The target is a copper-binding protein from Burkholderiales.

Target sequence: MPTAAAAAAATEPARNSLPWAEAEVRRVDAAAGKISLKHGDIKNLDMPPMTMVFQLRDKALLGNLKAGDRVRFTADKVNGSYTVVDIQPLP

Starting nanobody, numbered sequentially along the chain: QVQLQESGGGLVQAGGSLRVSCAASGRTVSDLDTAWFRQAPGKEREFLAAMETDGTTYYGDSVRGRFTISRDYAKNSVDLQLDGLRPEDTAVYYCAAWLWEYDDEEESLEEYWGQGTQVTVSS

Co-folded model of the target and the binder:
């Protein structure tokens, strides 16, 4: 049945396609895996532009990020916790 | 060590109002970044409102215009005024606070949560 495979290939709406938001890193607690982001709208979370603390899903996502860096990131609720799923520096 | 205690929950009819309070001990409330969340049965925790140490406030879209966050310095609390309540606002309301400490030339986050206060809105 080609329709299911073609739809998956052409219009795959996967969870890893969470919308990107932009932010400035405000503070980092690397040991706890927590990051404070001054972010823009996060559409999937109905959050307005604000500063909020997020849990990093994986501490390795932090890389070399530090206060003052501009980033793009994706976030979701994981067991009710606001969690950064992916985060990358902006050029 | 900071401790947070919510109060002011209860049963209210739709269209009514209620004020929930989050009393902080161990630190002055103005030293804390604070927020209110809620969690209804079977749903994930939802952001409602936040107040930064400098007094800047933020609101979730679902509650903007109906809920108001404020501080009461006499009680050392962050309060949430709940107006225009609807049955879908029924939930446990939680207060959270974050305290950034600088120690050994590094920043660390202390995160505190209250036990929650039940708000029930009848139709």
């Amino acid at each position: 049945m080609p329709t299911a495979a073609a739809a998956a290939a052409a219009t795959e709406p996967a969870r890893n396609s969470l919308p990107w938001a932009e932010a400035e890193v405000r503070r980092v607690d690397a040991a706890a895996g927590k990051i404070s982001l001054k972010h823009g709208d996060i559409k999937n979370l109905d959050m307005p532009p604000m500063t909020m603390v997020f849990q990093l899903r994986d501490k390795a996502l932090l890389g070399n990020l530090k206060a003052g860096d501009r980033v793009r990131f994706t976030a979701d609720k994981v067991n009710g916790s606001y969690t950064v799923v992916d985060i990358q520096p902006l050029p | 060590q900071v401790q947070l205690q919510e109060s002011g929950g209860g049963l209210v009819q739709a269209g009514g109002s209620l004020r929930v309070s989050c009393a902080a001990s161990g630190r002055t409330v103005s030293d804390l970044d604070t927020a209110w969340f809620r969690q209804a049965p079977g749903k994930e925790r939802e952001f409602l409102a936040a107040m930064e140490t400098d007094g800047t406030t933020y609101y979730g879209d679902s509650v903007r215009g109906r809920f108001t966050i404020s501080r009461d310095y006499a009680k050392n609390s962050v309060d949430l005024q709940l107006d225009g309540l609807r049955p879908e606002d029924t939930a446990v309301y939680y207060c959270a606070a974050w305290l950034w400490e600088y120690d050994d030339e590094e920043e660390s986050l202390e995160e505190y949560w209250g036990q929650g206060t039940q708000v029930t809105v009848s139709s």

All structures and binding outcomes here were computed rather than measured.

The first design changed the binder's tyrosine 58 to phenylalanine and glutamate 111 to lysine, and the predicted effect on binding was strongly detrimental. In the reference, Tyr58 in CDR2 lay against the target's Pro49 and Met50, while Glu111 in CDR3 formed a salt bridge with its Lys34. The variant could not be placed reliably. Putting a positive charge beside Lys34 was a plausible cause, though the mutations were not separated.

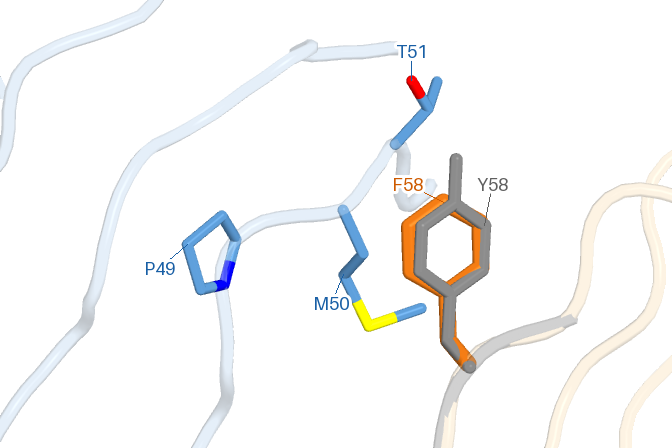
Tyrosine 58 to phenylalanine, overlaid on the earlier pose near Pro49, Met50 and Thr51, with the old side chain gray, the new one orange and target residues blue. The close-ups each come from a single predicted structure, whose polar contacts are dashed; the text follows the consensus of the predictions, so the two can differ.

With tyrosine 58 to histidine alone, the binder was predicted to bind better. Histidine kept the contact with the target's Met50 and hydrogen-bonded to the backbone of Pro49, although the binder's Glu52 lost its hydrogen bond to Thr51. A small ring bearing a hydrogen-bond donor seemed to suit this exposed backbone. This design became the reference.

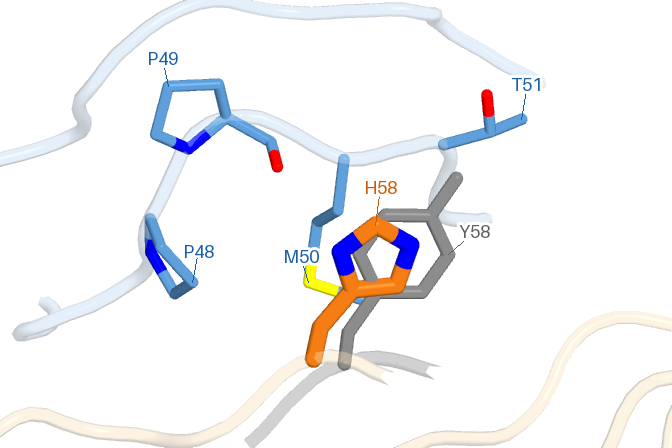
Tyrosine 58 to histidine beside target Pro48, Pro49, Met50 and Thr51.

Changing tryptophan 100 to aspartate and glutamate 107 to aspartate, both in CDR3, weakened predicted binding. Trp100 had covered the target's Arg27, Val28, Asp29, Ser36 and Val53, and Glu107 had paired with Arg27. The short aspartates only grazed the target, the pose shifted, and the bridge from Glu111 to Lys34 disappeared. Negative charge apparently could not make up for lost surface and reach.

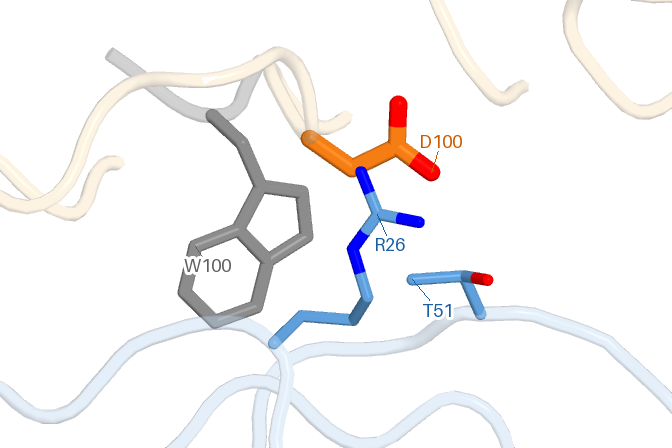
Tryptophan 100 to aspartate near target Arg26 and Thr51, with the old binder overlaid on the new pose.

The computed effect of histidine 58 to phenylalanine, tyrosine 59 to methionine and tryptophan 98 to methionine was strongly detrimental. No dependable pose emerged. Phenylalanine could not supply His58's hydrogen bond, and methionine lacked the broad ring that Trp98 laid on the target's Met52 and Val53. Either loss could have mattered, whereas Tyr59 had only brushed Pro48.

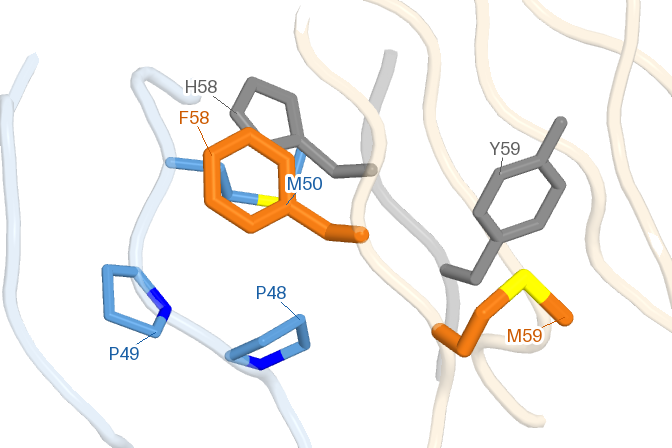
Histidine 58 to phenylalanine and tyrosine 59 to methionine near target Pro48, Pro49 and Met50.

The tryptophan 100 to tyrosine variant was expected to bind worse. The smaller ring retained only the target's Arg27 from tryptophan's wide footprint, and the binder's framework Phe47 lost its backbone hydrogen bond to Tyr82. Gains elsewhere, including a salt bridge from binder Glu44 to target Lys77, apparently did not compensate.

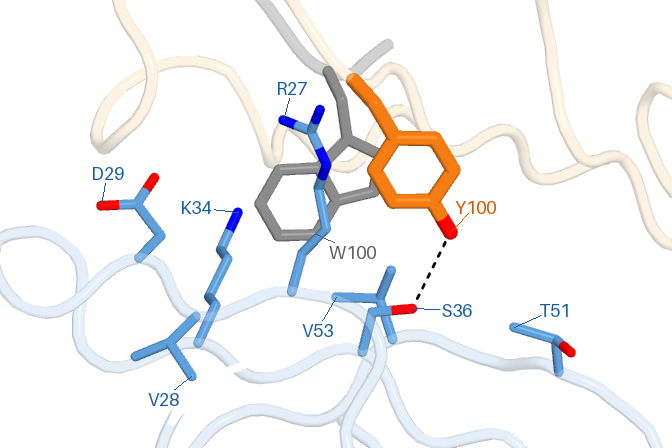
Tryptophan 100 to tyrosine among target Arg27, Val28, Asp29, Lys34, Ser36, Thr51 and Val53.

Mutating leucine 109 to methionine in CDR3 weakened modelled binding. Both residues made a backbone hydrogen bond to the target's Asp29 and rested against Lys34 and Val53, so the contacts did not explain the drop. Methionine's greater flexibility may have carried a cost.

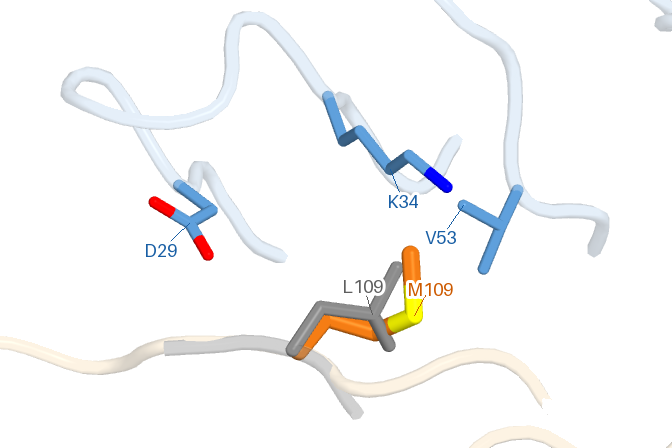
Leucine 109 to methionine beside target Asp29, Lys34 and Val53.

Together, histidine 58 to tyrosine and glutamate 111 to arginine had a strongly detrimental effect on predicted binding. The binder adopted a different pose, with Tyr58 touching the target's Pro49 without a hydrogen bond, and Arg111 bonding to the backbone of Leu45 and Asp46. The bridge to Lys34 was gone. Both designs with a positive residue at 111 had fared badly, though both also altered position 58.

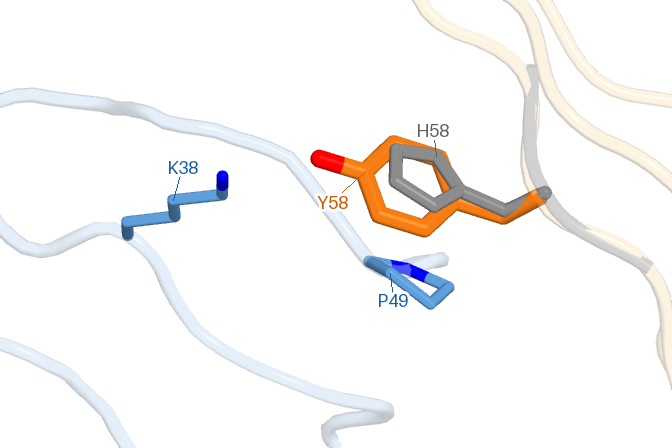
Histidine 58 to tyrosine near target Lys38 and Pro49, with the old binder overlaid on the new pose.

A variant carrying glutamate 107 to leucine and serine 108 to aspartate was predicted to bind far worse. Leu107 still lay against the target's Arg27 but could not form a salt bridge. Asp108 put a negative charge close to the target's Asp29, which serine had merely skimmed. The pair thus seemed to exchange an attraction for a repulsion.

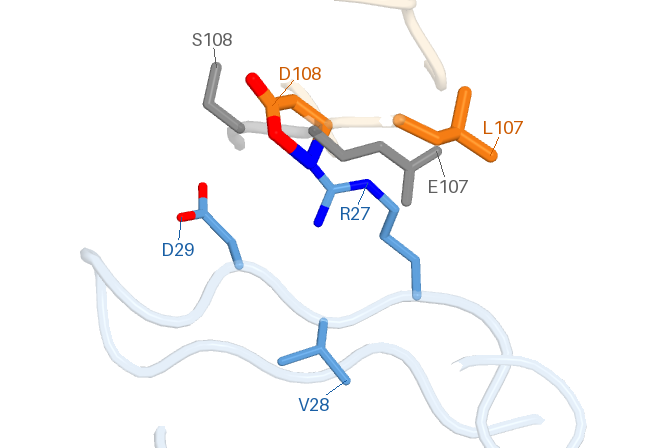
Glutamate 107 to leucine and serine 108 to aspartate near target Arg27, Val28 and Asp29.

Combining glutamate 52 to arginine, tryptophan 98 to valine and leucine 109 to tyrosine greatly weakened predicted binding. The binder docked differently. Arg52, replacing a marginal CDR2 contact, paired with the target's Asp41, while Tyr109 left Asp29, Lys34 and Val53 for Lys38, His39, Pro49 and Met50. Val98 made little contact. Losing both hydrophobic anchors may have undone the original arrangement, and the new contacts were seemingly poor substitutes.

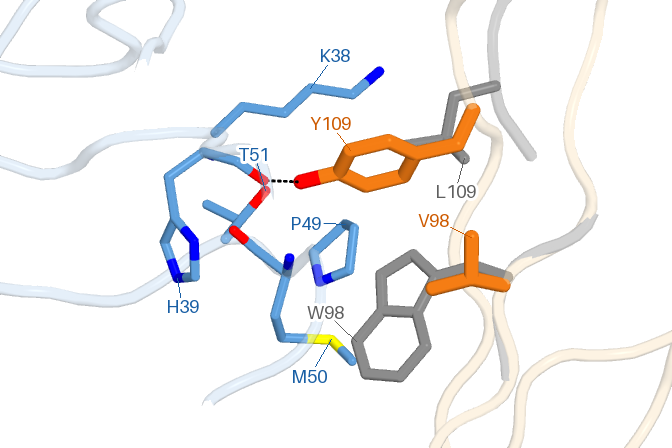
Leucine 109 to tyrosine and tryptophan 98 to valine near target Lys38, His39, Pro49, Met50 and Thr51, with the old binder overlaid on the new pose.

The modelled effect of tryptophan 100 to leucine with glutamate 107 to phenylalanine was roughly neutral. Both positions left the target's Arg27 as the binder took another pose. Leu100 hardly reached Met50 and Thr51, but Phe107 settled on Met52 and Val53, perhaps offsetting the losses by covering that hydrophobic patch. The reference was kept.

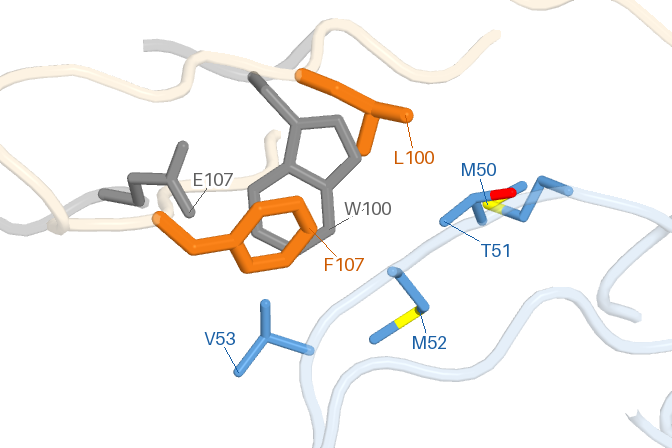
Tryptophan 100 to leucine and glutamate 107 to phenylalanine near target Met50, Thr51, Met52 and Val53, with the old binder overlaid on the new pose.

With tryptophan 100 to glutamine and serine 108 to phenylalanine, the binder was expected to bind far worse. Glutamine made only glancing contacts where tryptophan had lain broadly, and Phe108 pressed on the target's Asp29, an unpromising partner for a nonpolar ring. The binder also lost Glu111's bridge to Lys34 and Phe47's bond to Tyr82, suggesting disruption beyond the mutated sites.

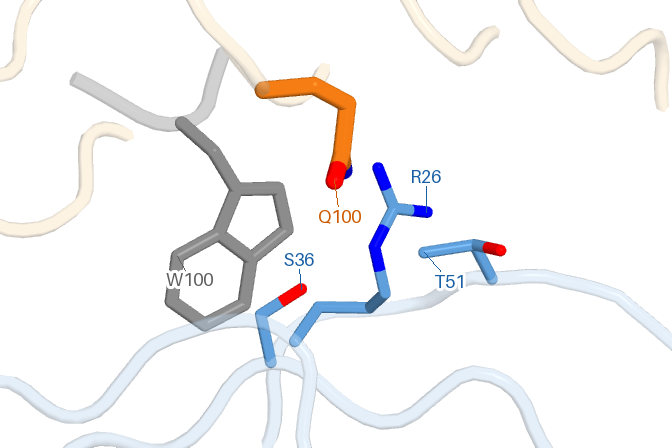
Tryptophan 100 to glutamine near target Arg26, Ser36 and Thr51, with the old binder overlaid on the new pose.

On its own, leucine 109 to phenylalanine sharply weakened predicted binding. No reliable pose was found, so there were no new contacts to inspect. The space leucine occupied by the target's Lys34 and Val53 probably could not take a rigid ring, consistent with Tyr109 having ended up elsewhere.

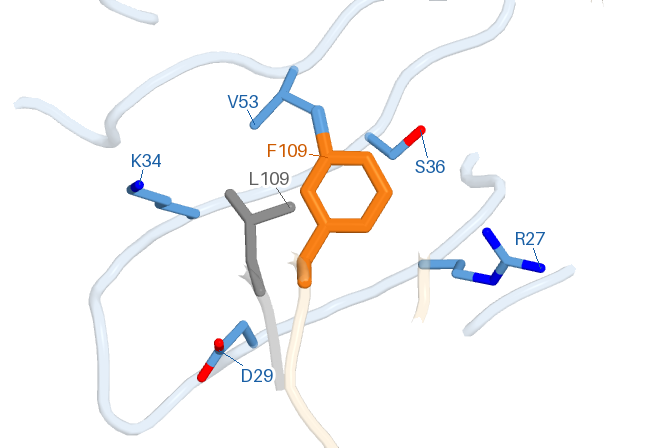
Leucine 109 to phenylalanine near target Arg27, Asp29, Lys34, Ser36 and Val53.

The predicted effect of histidine 58 to tyrosine with glutamate 107 to aspartate was detrimental. Tyr58 kept the target's Met50 but lost the hydrogen bond to Pro49. Asp107 preserved the charge but no longer bridged to Arg27, presumably because it was one carbon shorter. Either loss could have contributed.

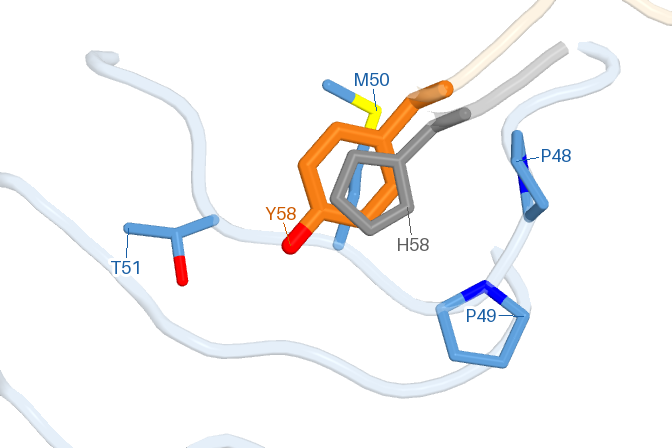
Histidine 58 to tyrosine beside target Pro48, Pro49, Met50 and Thr51.

The variant with tyrosine 102 to aspartate and serine 108 to lysine was computed to bind far better. Tyr102 had made no steady contact and Ser108 very little. Their replacements only brushed the target, but Asp102 lay near Arg27 and Lys108 near Asp29, so complementary charges may have helped settle CDR3. Hydrogen bonds also appeared from binder Glu107 to the target's Val28 backbone and from binder Ser62 to Asp46. Both mutations entered the reference.

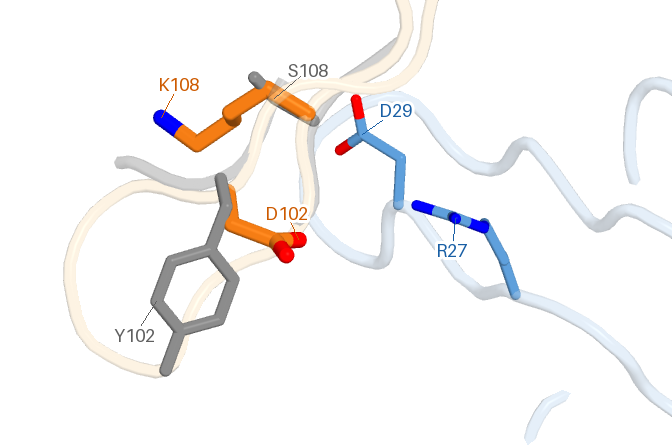
Serine 108 to lysine and tyrosine 102 to aspartate near target Arg27 and Asp29.

Applied to this new reference, tryptophan 100 to tyrosine greatly weakened predicted binding. As before, the footprint shrank to the target's Arg27, and the binder's Phe47 lost its bond to Tyr82. This time Phe47 also left Met52. Tyrosine alone again seemed too small to stand in for tryptophan.

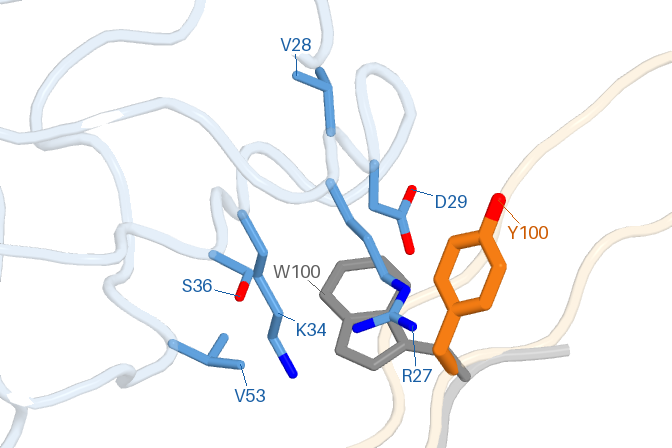
Tryptophan 100 to tyrosine among target Arg27, Val28, Asp29, Lys34, Ser36 and Val53.

The predicted effect of tryptophan 100 to tyrosine, glutamate 106 to glycine and leucine 109 to isoleucine together was favorable. Tyr100 touched the target's Arg27 and Val53. Ile109 kept leucine's contacts and additionally lay against Arg27, Asp29 and Ile35, perhaps filling room vacated by tryptophan. Position 106 had no steady contact before or after, though glycine may have relaxed the loop. Asp102 took over the Arg27 salt bridge from Glu107, and binder Arg45 gained a backbone hydrogen bond to Tyr82. Since tyrosine alone had been unfavorable, the gain appeared to depend on one or both companions. All three were kept.

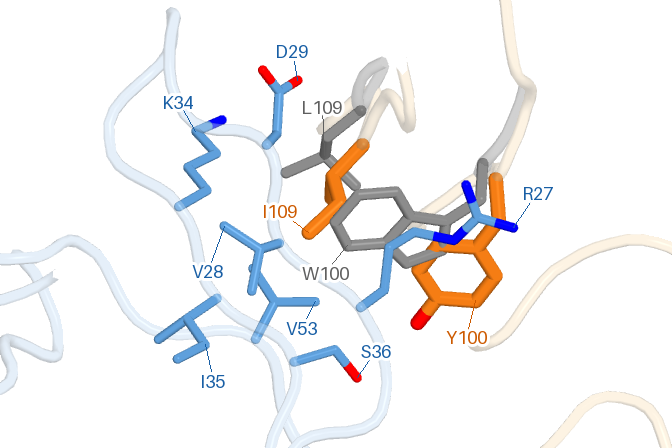
Leucine 109 to isoleucine and tryptophan 100 to tyrosine among target Arg27, Val28, Asp29, Lys34, Ile35, Ser36 and Val53.

That design was the best overall, predicted to bind far better than the start, and carried His58, Tyr100, Asp102, Gly106, Lys108 and Ile109.

Final sequence: QVQLQESGGGLVQAGGSLRVSCAASGRTVSDLDTAWFRQAPGKEREFLAAMETDGTTHYGDSVRGRFTISRDYAKNSVDLQLDGLRPEDTAVYYCAAWLYEDDDEGEKIEEYWGQGTQVTVSS

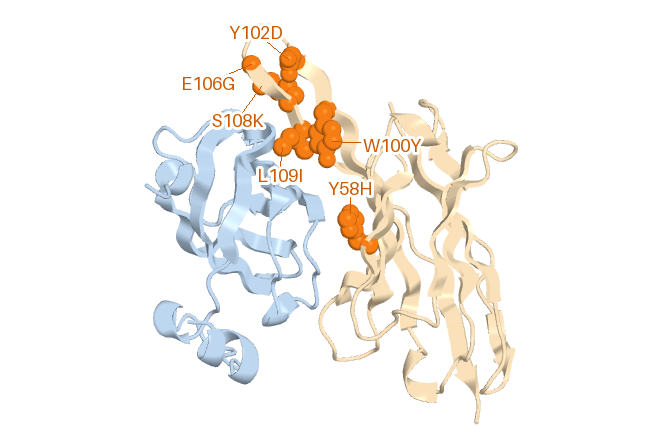
The final complex, with the target pale blue, the binder pale orange and side chains differing from the start as orange spheres.

Overall, the predictions favored a CDR3 that matched the target's charges: acidic residues at 102 and 107 near Arg27, glutamate at 111 for Lys34, and lysine at 108 near Asp29. They favored Trp98 over the target's Met52 and Val53, a branched aliphatic residue at 109, and tryptophan at 100, with tyrosine preferred only alongside Ile109 and Gly106. Outside CDR3, histidine at 58 suited the target's Pro49 backbone, while the unmutated framework residues Phe37, Arg45 and Phe47 held Tyr82.

The predictions disfavored methionine or an aromatic ring at 109, and tyrosine at 100 on its own. On the weaker evidence of combined mutations, they also argued against positive charge at 111, negative charge at 108, a shortened acid at 107, a smaller residue at 98 and a nonaromatic polar residue at 100.